Binder design against a PilZ domain-containing protein

The target, a PilZ domain-containing protein from unclassified Candidatus Aminicenantes, presents a site where nonpolar side chains lie among lysines and arginines, largely on loops and strands. A binder must cover the greasy surface without burying charges unpaired. All structures and outcomes here are computed by a prediction model, and none has been tested experimentally.

Target: MKNKNHQSPKRTVRPELTDGFHLPLPMEVEGKDAFGQNFKEKTSLTYISHYGSSFFLKTPVTLGEILRLSIDLPPKLTDNQPLKLILKGEVIFIENSRSQDGGRRVSTKFRSKYIIAPEKD

Starting 67-residue minibinder: MSSKSKSERRKRLIAYLRAMIKAALAASSSSSEEEEEEEDEFSESSYRIFMYLLEALRLYAELEEEQ

Predicted structure:
Amino acid sequence: MKNKNHQSPKRTVRPELTDGFHLPLPMEVEGKDAFGQNFKEKTSLTYISHYGSSFFLKTPVTLGEILRLSIDLPPKLTDNQPLKLILKGEVIFIENSRSQDGGRRVSTKFRSKYIIAPEKD
Amino acid sequence: MSSKSKSERRKRLIAYLRAMIKAALAASSSSSEEEEEEEDEFSESSYRIFMYLLEALRLYAELEEEQ
């Protein structure tokens, strides 16, 4: 029986990432959507590592698109200065199913060095 | 006495993590303009500082969960 069910449950790549961790921080994502239009969406970081991050995104995007990620650093660590961690990430994974909020889980691979900058204004 | 020592250690760790964030901020400001031409080589140096930043955030997250 060679049809031993080629279908794996949930073909999500198993994250063997010991360097990554779950850290819910507010963030803002900017870029071009799947229709070529500029978008900006506020969401929450769910997972971050040295090579990439994951978050939910309601705006449809495409694999390979470069997004600008602006992550709020924890206020306790910034001593009353609202600082953002800014990175560009290439979309490498988009979950097919949508969450209850209508967003899809998106994973990016970082394609720029980080920048830490104050919130504008 | 020893319970106060634990609270004091937590405060020291938070202060240390704040110092690490400030150092990463300073490094980001000084090197932000010129590295695009040699992304792999200079990105690795910047990447290592980023790994350090992430480790600080990870320790912070663990400290918050203990409380």
């Amino acid at each position: 029986m060679k049809n031993k069910n080629h279908q794996s449950p949930k073909r999500t790549v198993r994250p063997e990432l010991t360097d990554g961790f779950h850290l819910p921080l507010p963030m803002e994502v900017e870029g071009k959507d799947a229709f070529g239009q500029n978008f900006k969406e506020k969401t929450s970081l769910t997972y971050i590592s040295h090579y990439g991050s994951s978050f939910f995104l309601k705006t449809p995007v495409t694999l390979g698109e470069i997004l600008r990620l602006s992550i709020d650093l924890p206020p306790k660590l910034t001593d009353n200065q609202p600082l953002k961690l800014i990175l560009k990430g290439e979309v490498i994974f988009i979950e097919n199913s949508r969450s209850q909020d209508g967003g899809r889980r998106v994973s990016t691979k970082f394609r720029s060095k980080y920048i830490i900058a104050p919130e504008k204004d | 006495m020893s319970s106060k020592s634990k609270s004091e250690r937590r405060k020291r760790l938070i202060a240390y993590l704040r110092a690490m964030i400030k150092a990463a901020l300073a490094a980001s400001s000084s090197s932000s303009e010129e590295e695009e031409e040699e992304e792999d080589e200079f990105s690795e140096s910047s990447y290592r500082i980023f790994m350090y930043l992430l480790e600080a955030l990870r320790l912070y997250a663990e400290l918050e969960e203990e409380q």

The binder meets the target with two helices and their acidic connecting loop. Each step alters the parent, the best design so far. Residues are the binder's unless marked as the target's.

Step 1. Y47A, F50W and L57A alter helix 2, where Y47 touches target H50, F50 sits among target H50, L85, L87, F110 and Y114, and L57 meets target F21, L23, L73 and P74. Predicted binding weakens sharply. The model cannot place the variant reliably; two truncations and a bulkier ring may together spoil the fit.

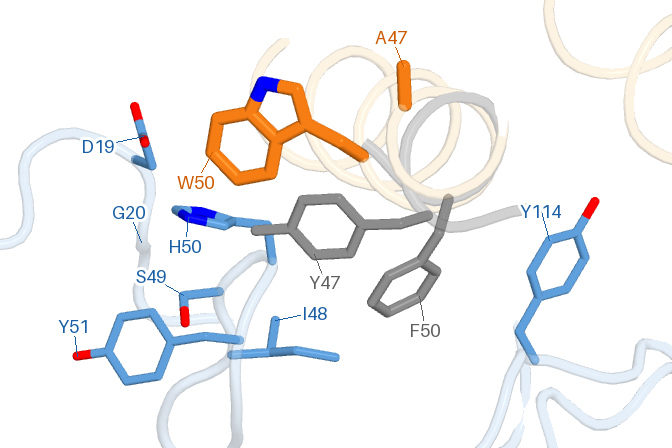
F50W and Y47A laid onto the parent's pose near target H50 and Y114, with old side chains gray, new ones orange and target residues blue. These views use one predicted model apiece and draw its polar contacts as dashes; some don't hold up in repeat predictions, and the text doesn't count them.

Step 2. S28D, F50E and R58L replace the central F50, a serine hydrogen-bonded to the target I116 backbone and an arginine against target F21. The variant comes out far behind in the prediction. Its pose is uncertain, and placing carboxylates against nonpolar surface is a likely cost.

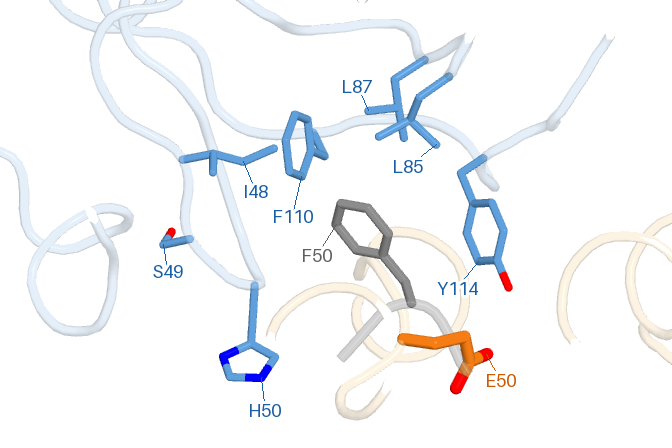
F50E with target H50, L85, L87, F110 and Y114.

Step 3. S31E, L57F and E64Q affect hydrogen bonds to target K113, the nonpolar contacts of L57 and a salt bridge to target K76. By the model, binding is less likely. No dependable pose emerges to separate possible crowding from lost polar contacts.

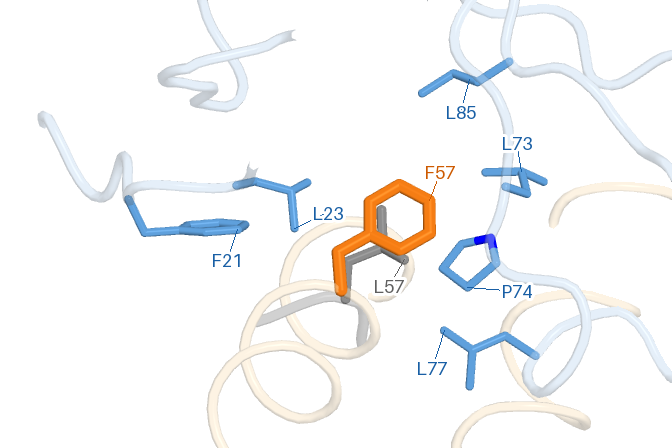
L57F with target F21, L23, L73 and P74.

Step 4. R18K, S46F and E64I replace an arginine touching target L77 and the K76 backbone, a serine grazing target K113 and Y114, and the partner of target K76. Predicted binding is about unchanged, and the parent stays. K18 pairs with target D79 and F46 rests against target K113 and Y114, perhaps offsetting both lost links to target K76.

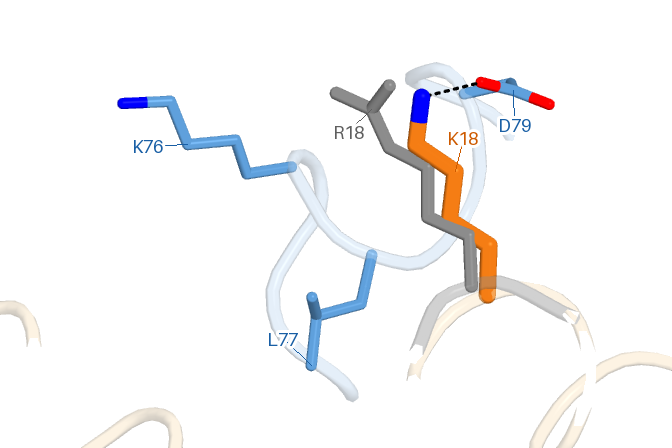
R18K with target K76, L77 and D79.

Step 5. E33D, F50Y and L53V alter a loop residue without steady contacts, the central ring and a leucine against target L85. The prediction is level with the parent. Y50 retains target H50, F110 and Y114, while V53 only brushes target L85 and I116. A ring of similar size appears tolerated.

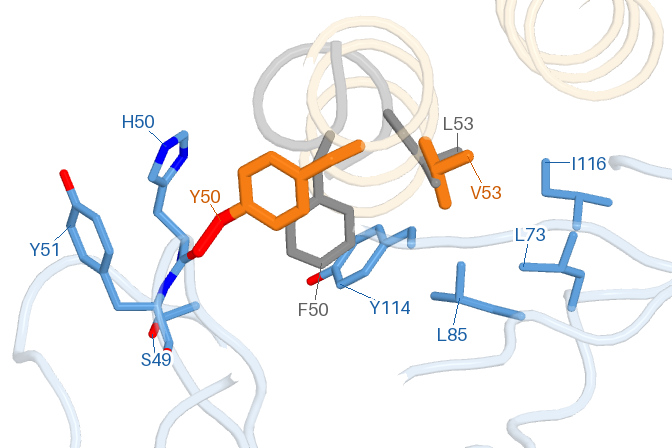
F50Y and L53V with target H50, L85, Y114 and I116.

Step 6. A24R, S32T and F50M involve an alanine whose backbone bonds to target Y114, a serine skimming target K113 and, again, the central ring. These changes are predicted to weaken binding. The pose is unresolved; methionine may fill the ring's space poorly, or arginine may crowd the interface.

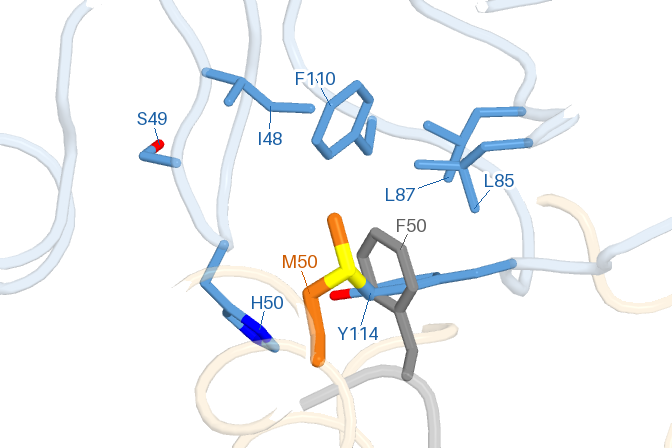
F50M with target H50, L85, L87, F110 and Y114.

Step 7. R18L, S28D and R58M replace the residues facing target K76 and L77, I115 and I116, and F21, respectively. The variant falls behind in the prediction and has no reliable placement. Both S28D variants lose, suggesting that a charge suits these isoleucines poorly, although both also remove R58.

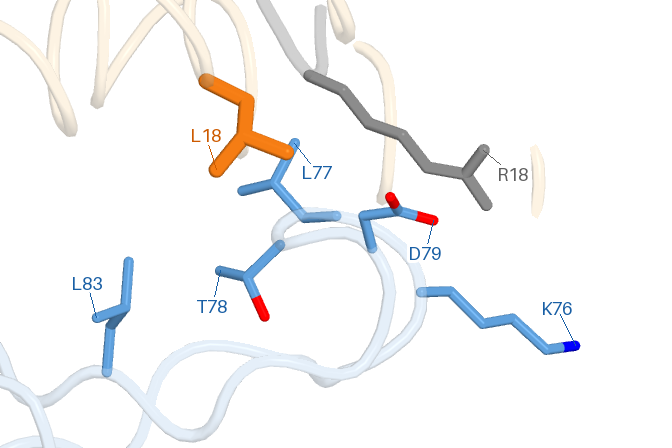
R18L with target K76, L77 and D79.

Step 8. S32P, E35K and R58K alter two loop residues with little or no contact and the arginine on target F21. The model finds no clear difference. K58 keeps that contact, so lysine seems an adequate substitute, although the A24 hydrogen bond and E64 salt bridge disappear.

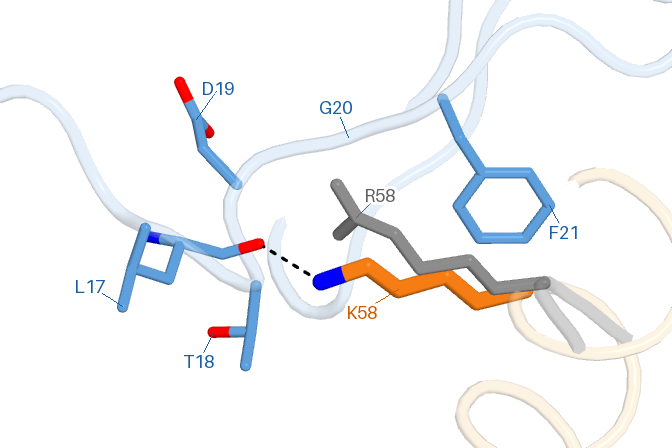
R58K with target F21.

Step 9. D40P, F42Y and S46E replace two loop residues lacking steady contacts and the serine near target K113. The variant comes out ahead in the prediction and becomes the parent. The pose shifts: P40 lies along target F110, R111 and S112, Y42 hydrogen-bonds to the target Y114 backbone, and E46 pairs with target K113. E37 and E38 gain backbone hydrogen bonds with target R111. Docking the loop probably outweighs F50's loss of target L87 and F110.

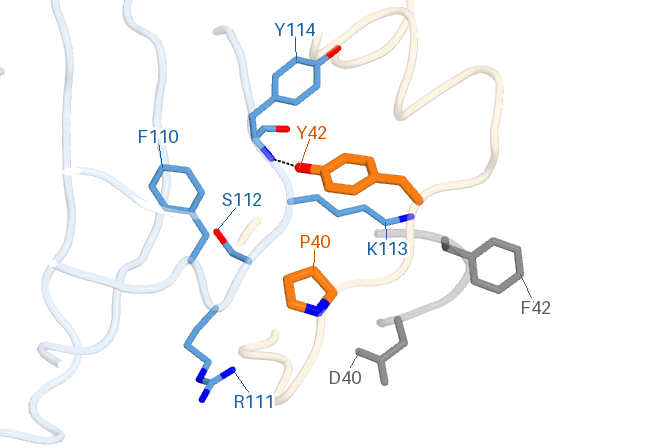
F42Y and D40P with target F110 to Y114, the old binder laid onto the new pose.

Step 10. L25F, E46Q and Y60K alter a leucine on target I116, the new salt bridge and a ring against target P74, K76 and L77. Binding is much less likely, by the model. No pose is trustworthy, but losing an ion pair and putting lysine beside target K76 could both hurt.

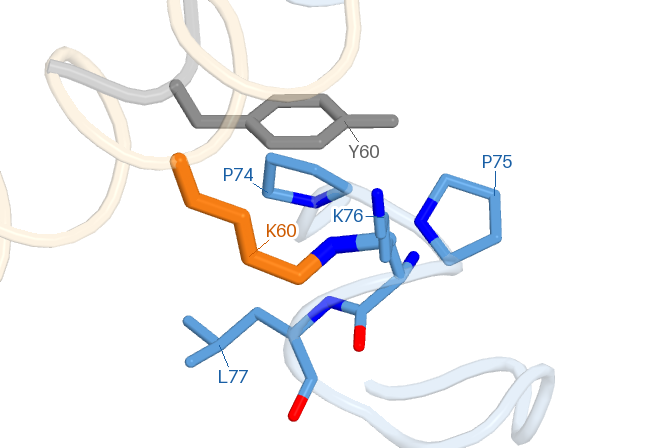
Y60K with target P74, K76 and L77.

Step 11. E38R, Y47A and L57I affect a backbone bond to target R111, the contact with target H50 and a leucine now touching target L23, L25, L73 and P74. Predicted binding drops steeply. A47 still reaches target H50, but R38 only grazes target R111, and I57 retains just target P74. Charge repulsion and isoleucine's different branching are plausible causes.

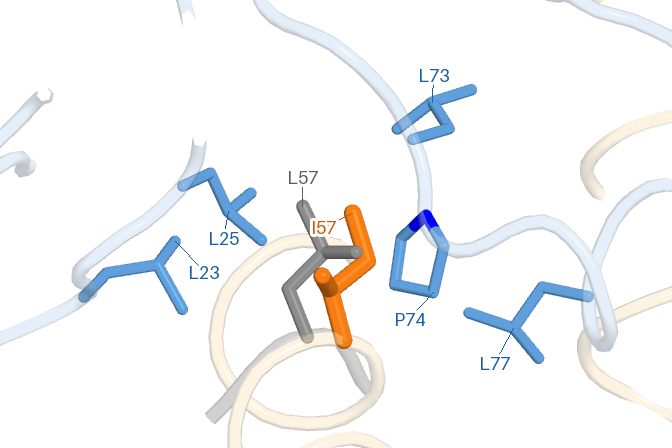
L57I with target L23, L25, L73 and P74.

Step 12. I21T, E46M and E55G replace an isoleucine on target L77, the partner of target K113 and a glutamate at the edge of target F21. The variant trails far behind in the prediction, without a settled pose. Beyond the lost ion pair, threonine adds polarity beside a leucine and glycine may loosen helix 2.

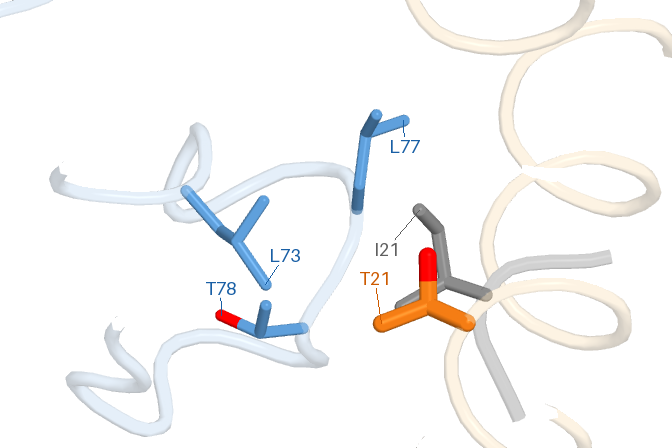
I21T with target L73 and L77.

Step 13. L25Y, E39N and A61I alter the leucine on target I116, a glutamate paired with target K109 and an alanine just reaching target L23. The set is predicted to strengthen binding and is carried forward. Y25 spans target L83 and I116, I61 covers target L23, P24 and L25, and E36 gains a salt bridge to target K88. Wider nonpolar coverage probably outweighs the ion pair lost at N39.

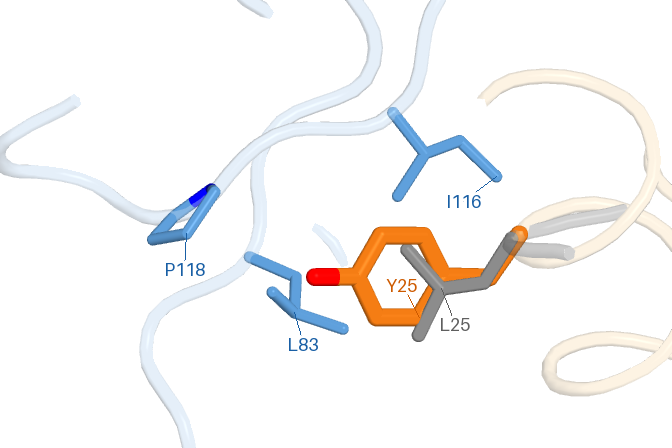
L25Y with target L83, I116 and P118.

Step 14. I21V, E41V and Y60F involve the contact with target L77, a backbone bond to target K113 and the ring by target P74, K76 and L77. The model rates this variant more likely to bind, making it the parent. All three positions keep their partners, so the contacts do not explain the gain.

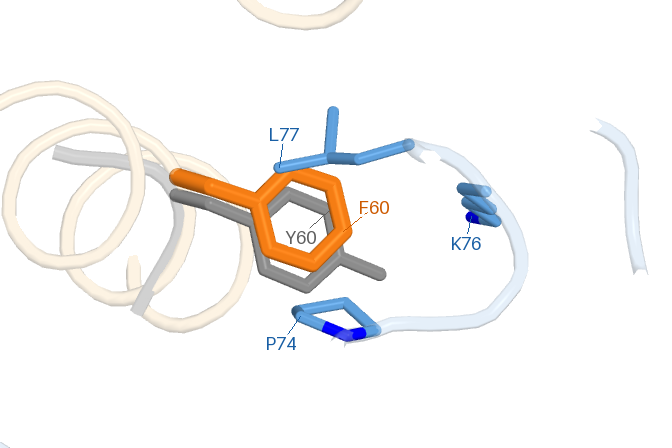
Y60F with target P74, K76 and L77.

Step 15. R18K, E38D and E55R alter residues touching target K76, L77 and D79, target R111 and target F21, respectively. Predicted binding holds steady, so the parent remains. K18 keeps target L77 and D79, and R55 keeps target F21. D38 forms a salt bridge with target R111 as E36 loses one, possibly an even trade.

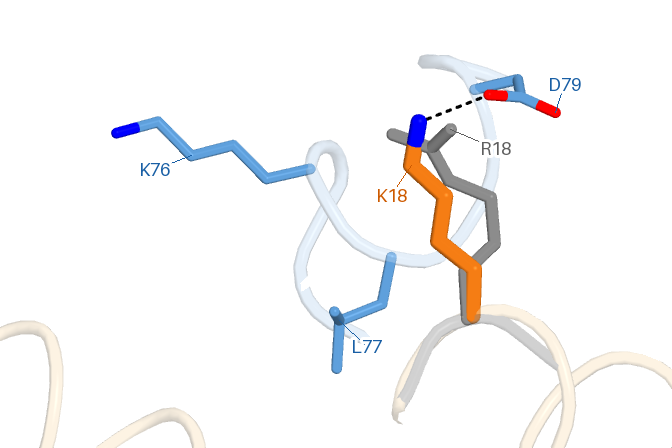
R18K with target K76, L77 and D79.

Step 16. E36Q, V41A and L57F replace a glutamate paired with target K88 and R111, the valine backbone-bonded to target K113 and the helix 2 leucine. The changes are predicted to weaken binding greatly. A41 and F57 keep the old contacts, but Q36 moves to target K113 and I115, and E34 leaves target R68, I86 and K88. The rearranged loop may be responsible.

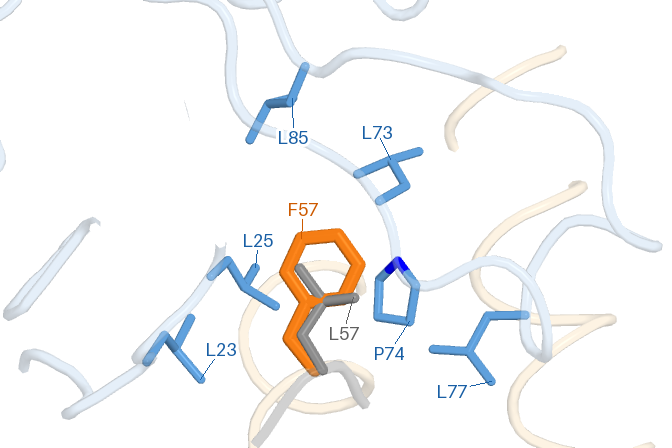
L57F with target L23, L25, L73, P74 and L77.

Step 17. R18N, E36D and F60I shorten the partners of target D79, of target K88 and R111, and of target P74, K76 and L77. The variant comes out behind in the prediction. N18 loses target D79, I60 loses target K76, D36 scarcely reaches target R111, and E34 again loses contacts. Reach, as well as charge, seems to matter.

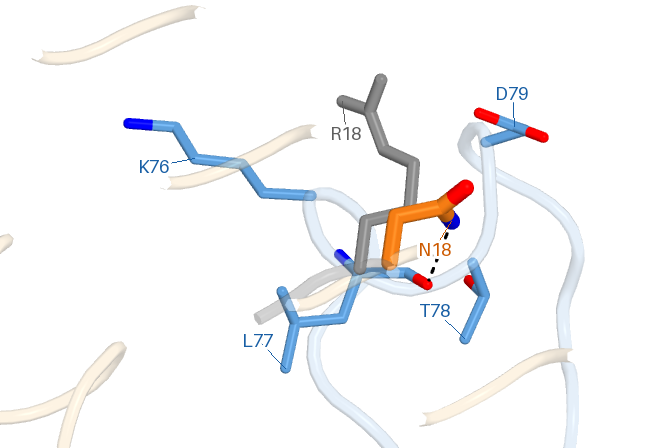
R18N with target K76, L77 and D79.

The best design comes from step 14 and carries D40P, F42Y, S46E, L25Y, E39N, A61I, I21V, E41V and Y60F. It is predicted to bind far better than the start, with a confidently modelled interface.

Final design: MSSKSKSERRKRLIAYLRAMVKAAYAASSSSSEEEEEENPVYSESEYRIFMYLLEALRLFIELEEEQ

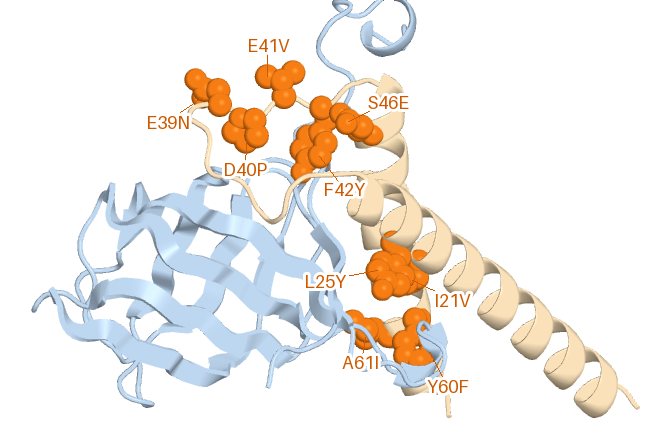
The final complex, with the target pale blue, the binder pale orange and side chains that differ from the start as orange spheres.

Because changes came in groups, single-residue preferences remain inferences. On helix 2, the predictions favor a phenylalanine-sized ring at 50 against target H50 and Y114, Y47 beside target H50, leucine at 57 and isoleucine at 61 over target L23 and L25, and an aromatic ring at 60 by target P74. On helix 1, they favor a long basic residue at 18 for target D79, a nonpolar residue at 21 for target L77, and Y25 and a small, neutral S28 by target I116.

The predictions also favor a docked loop, with P40 and Y42 along target F110 to Y114, and glutamates at 34, 36 and 46 reaching target R68, K88, R111 and K113. They argue against charges at 28 or 50, lysine at 60, reshaping L57, shortening E36 and neutralizing E36 or E46.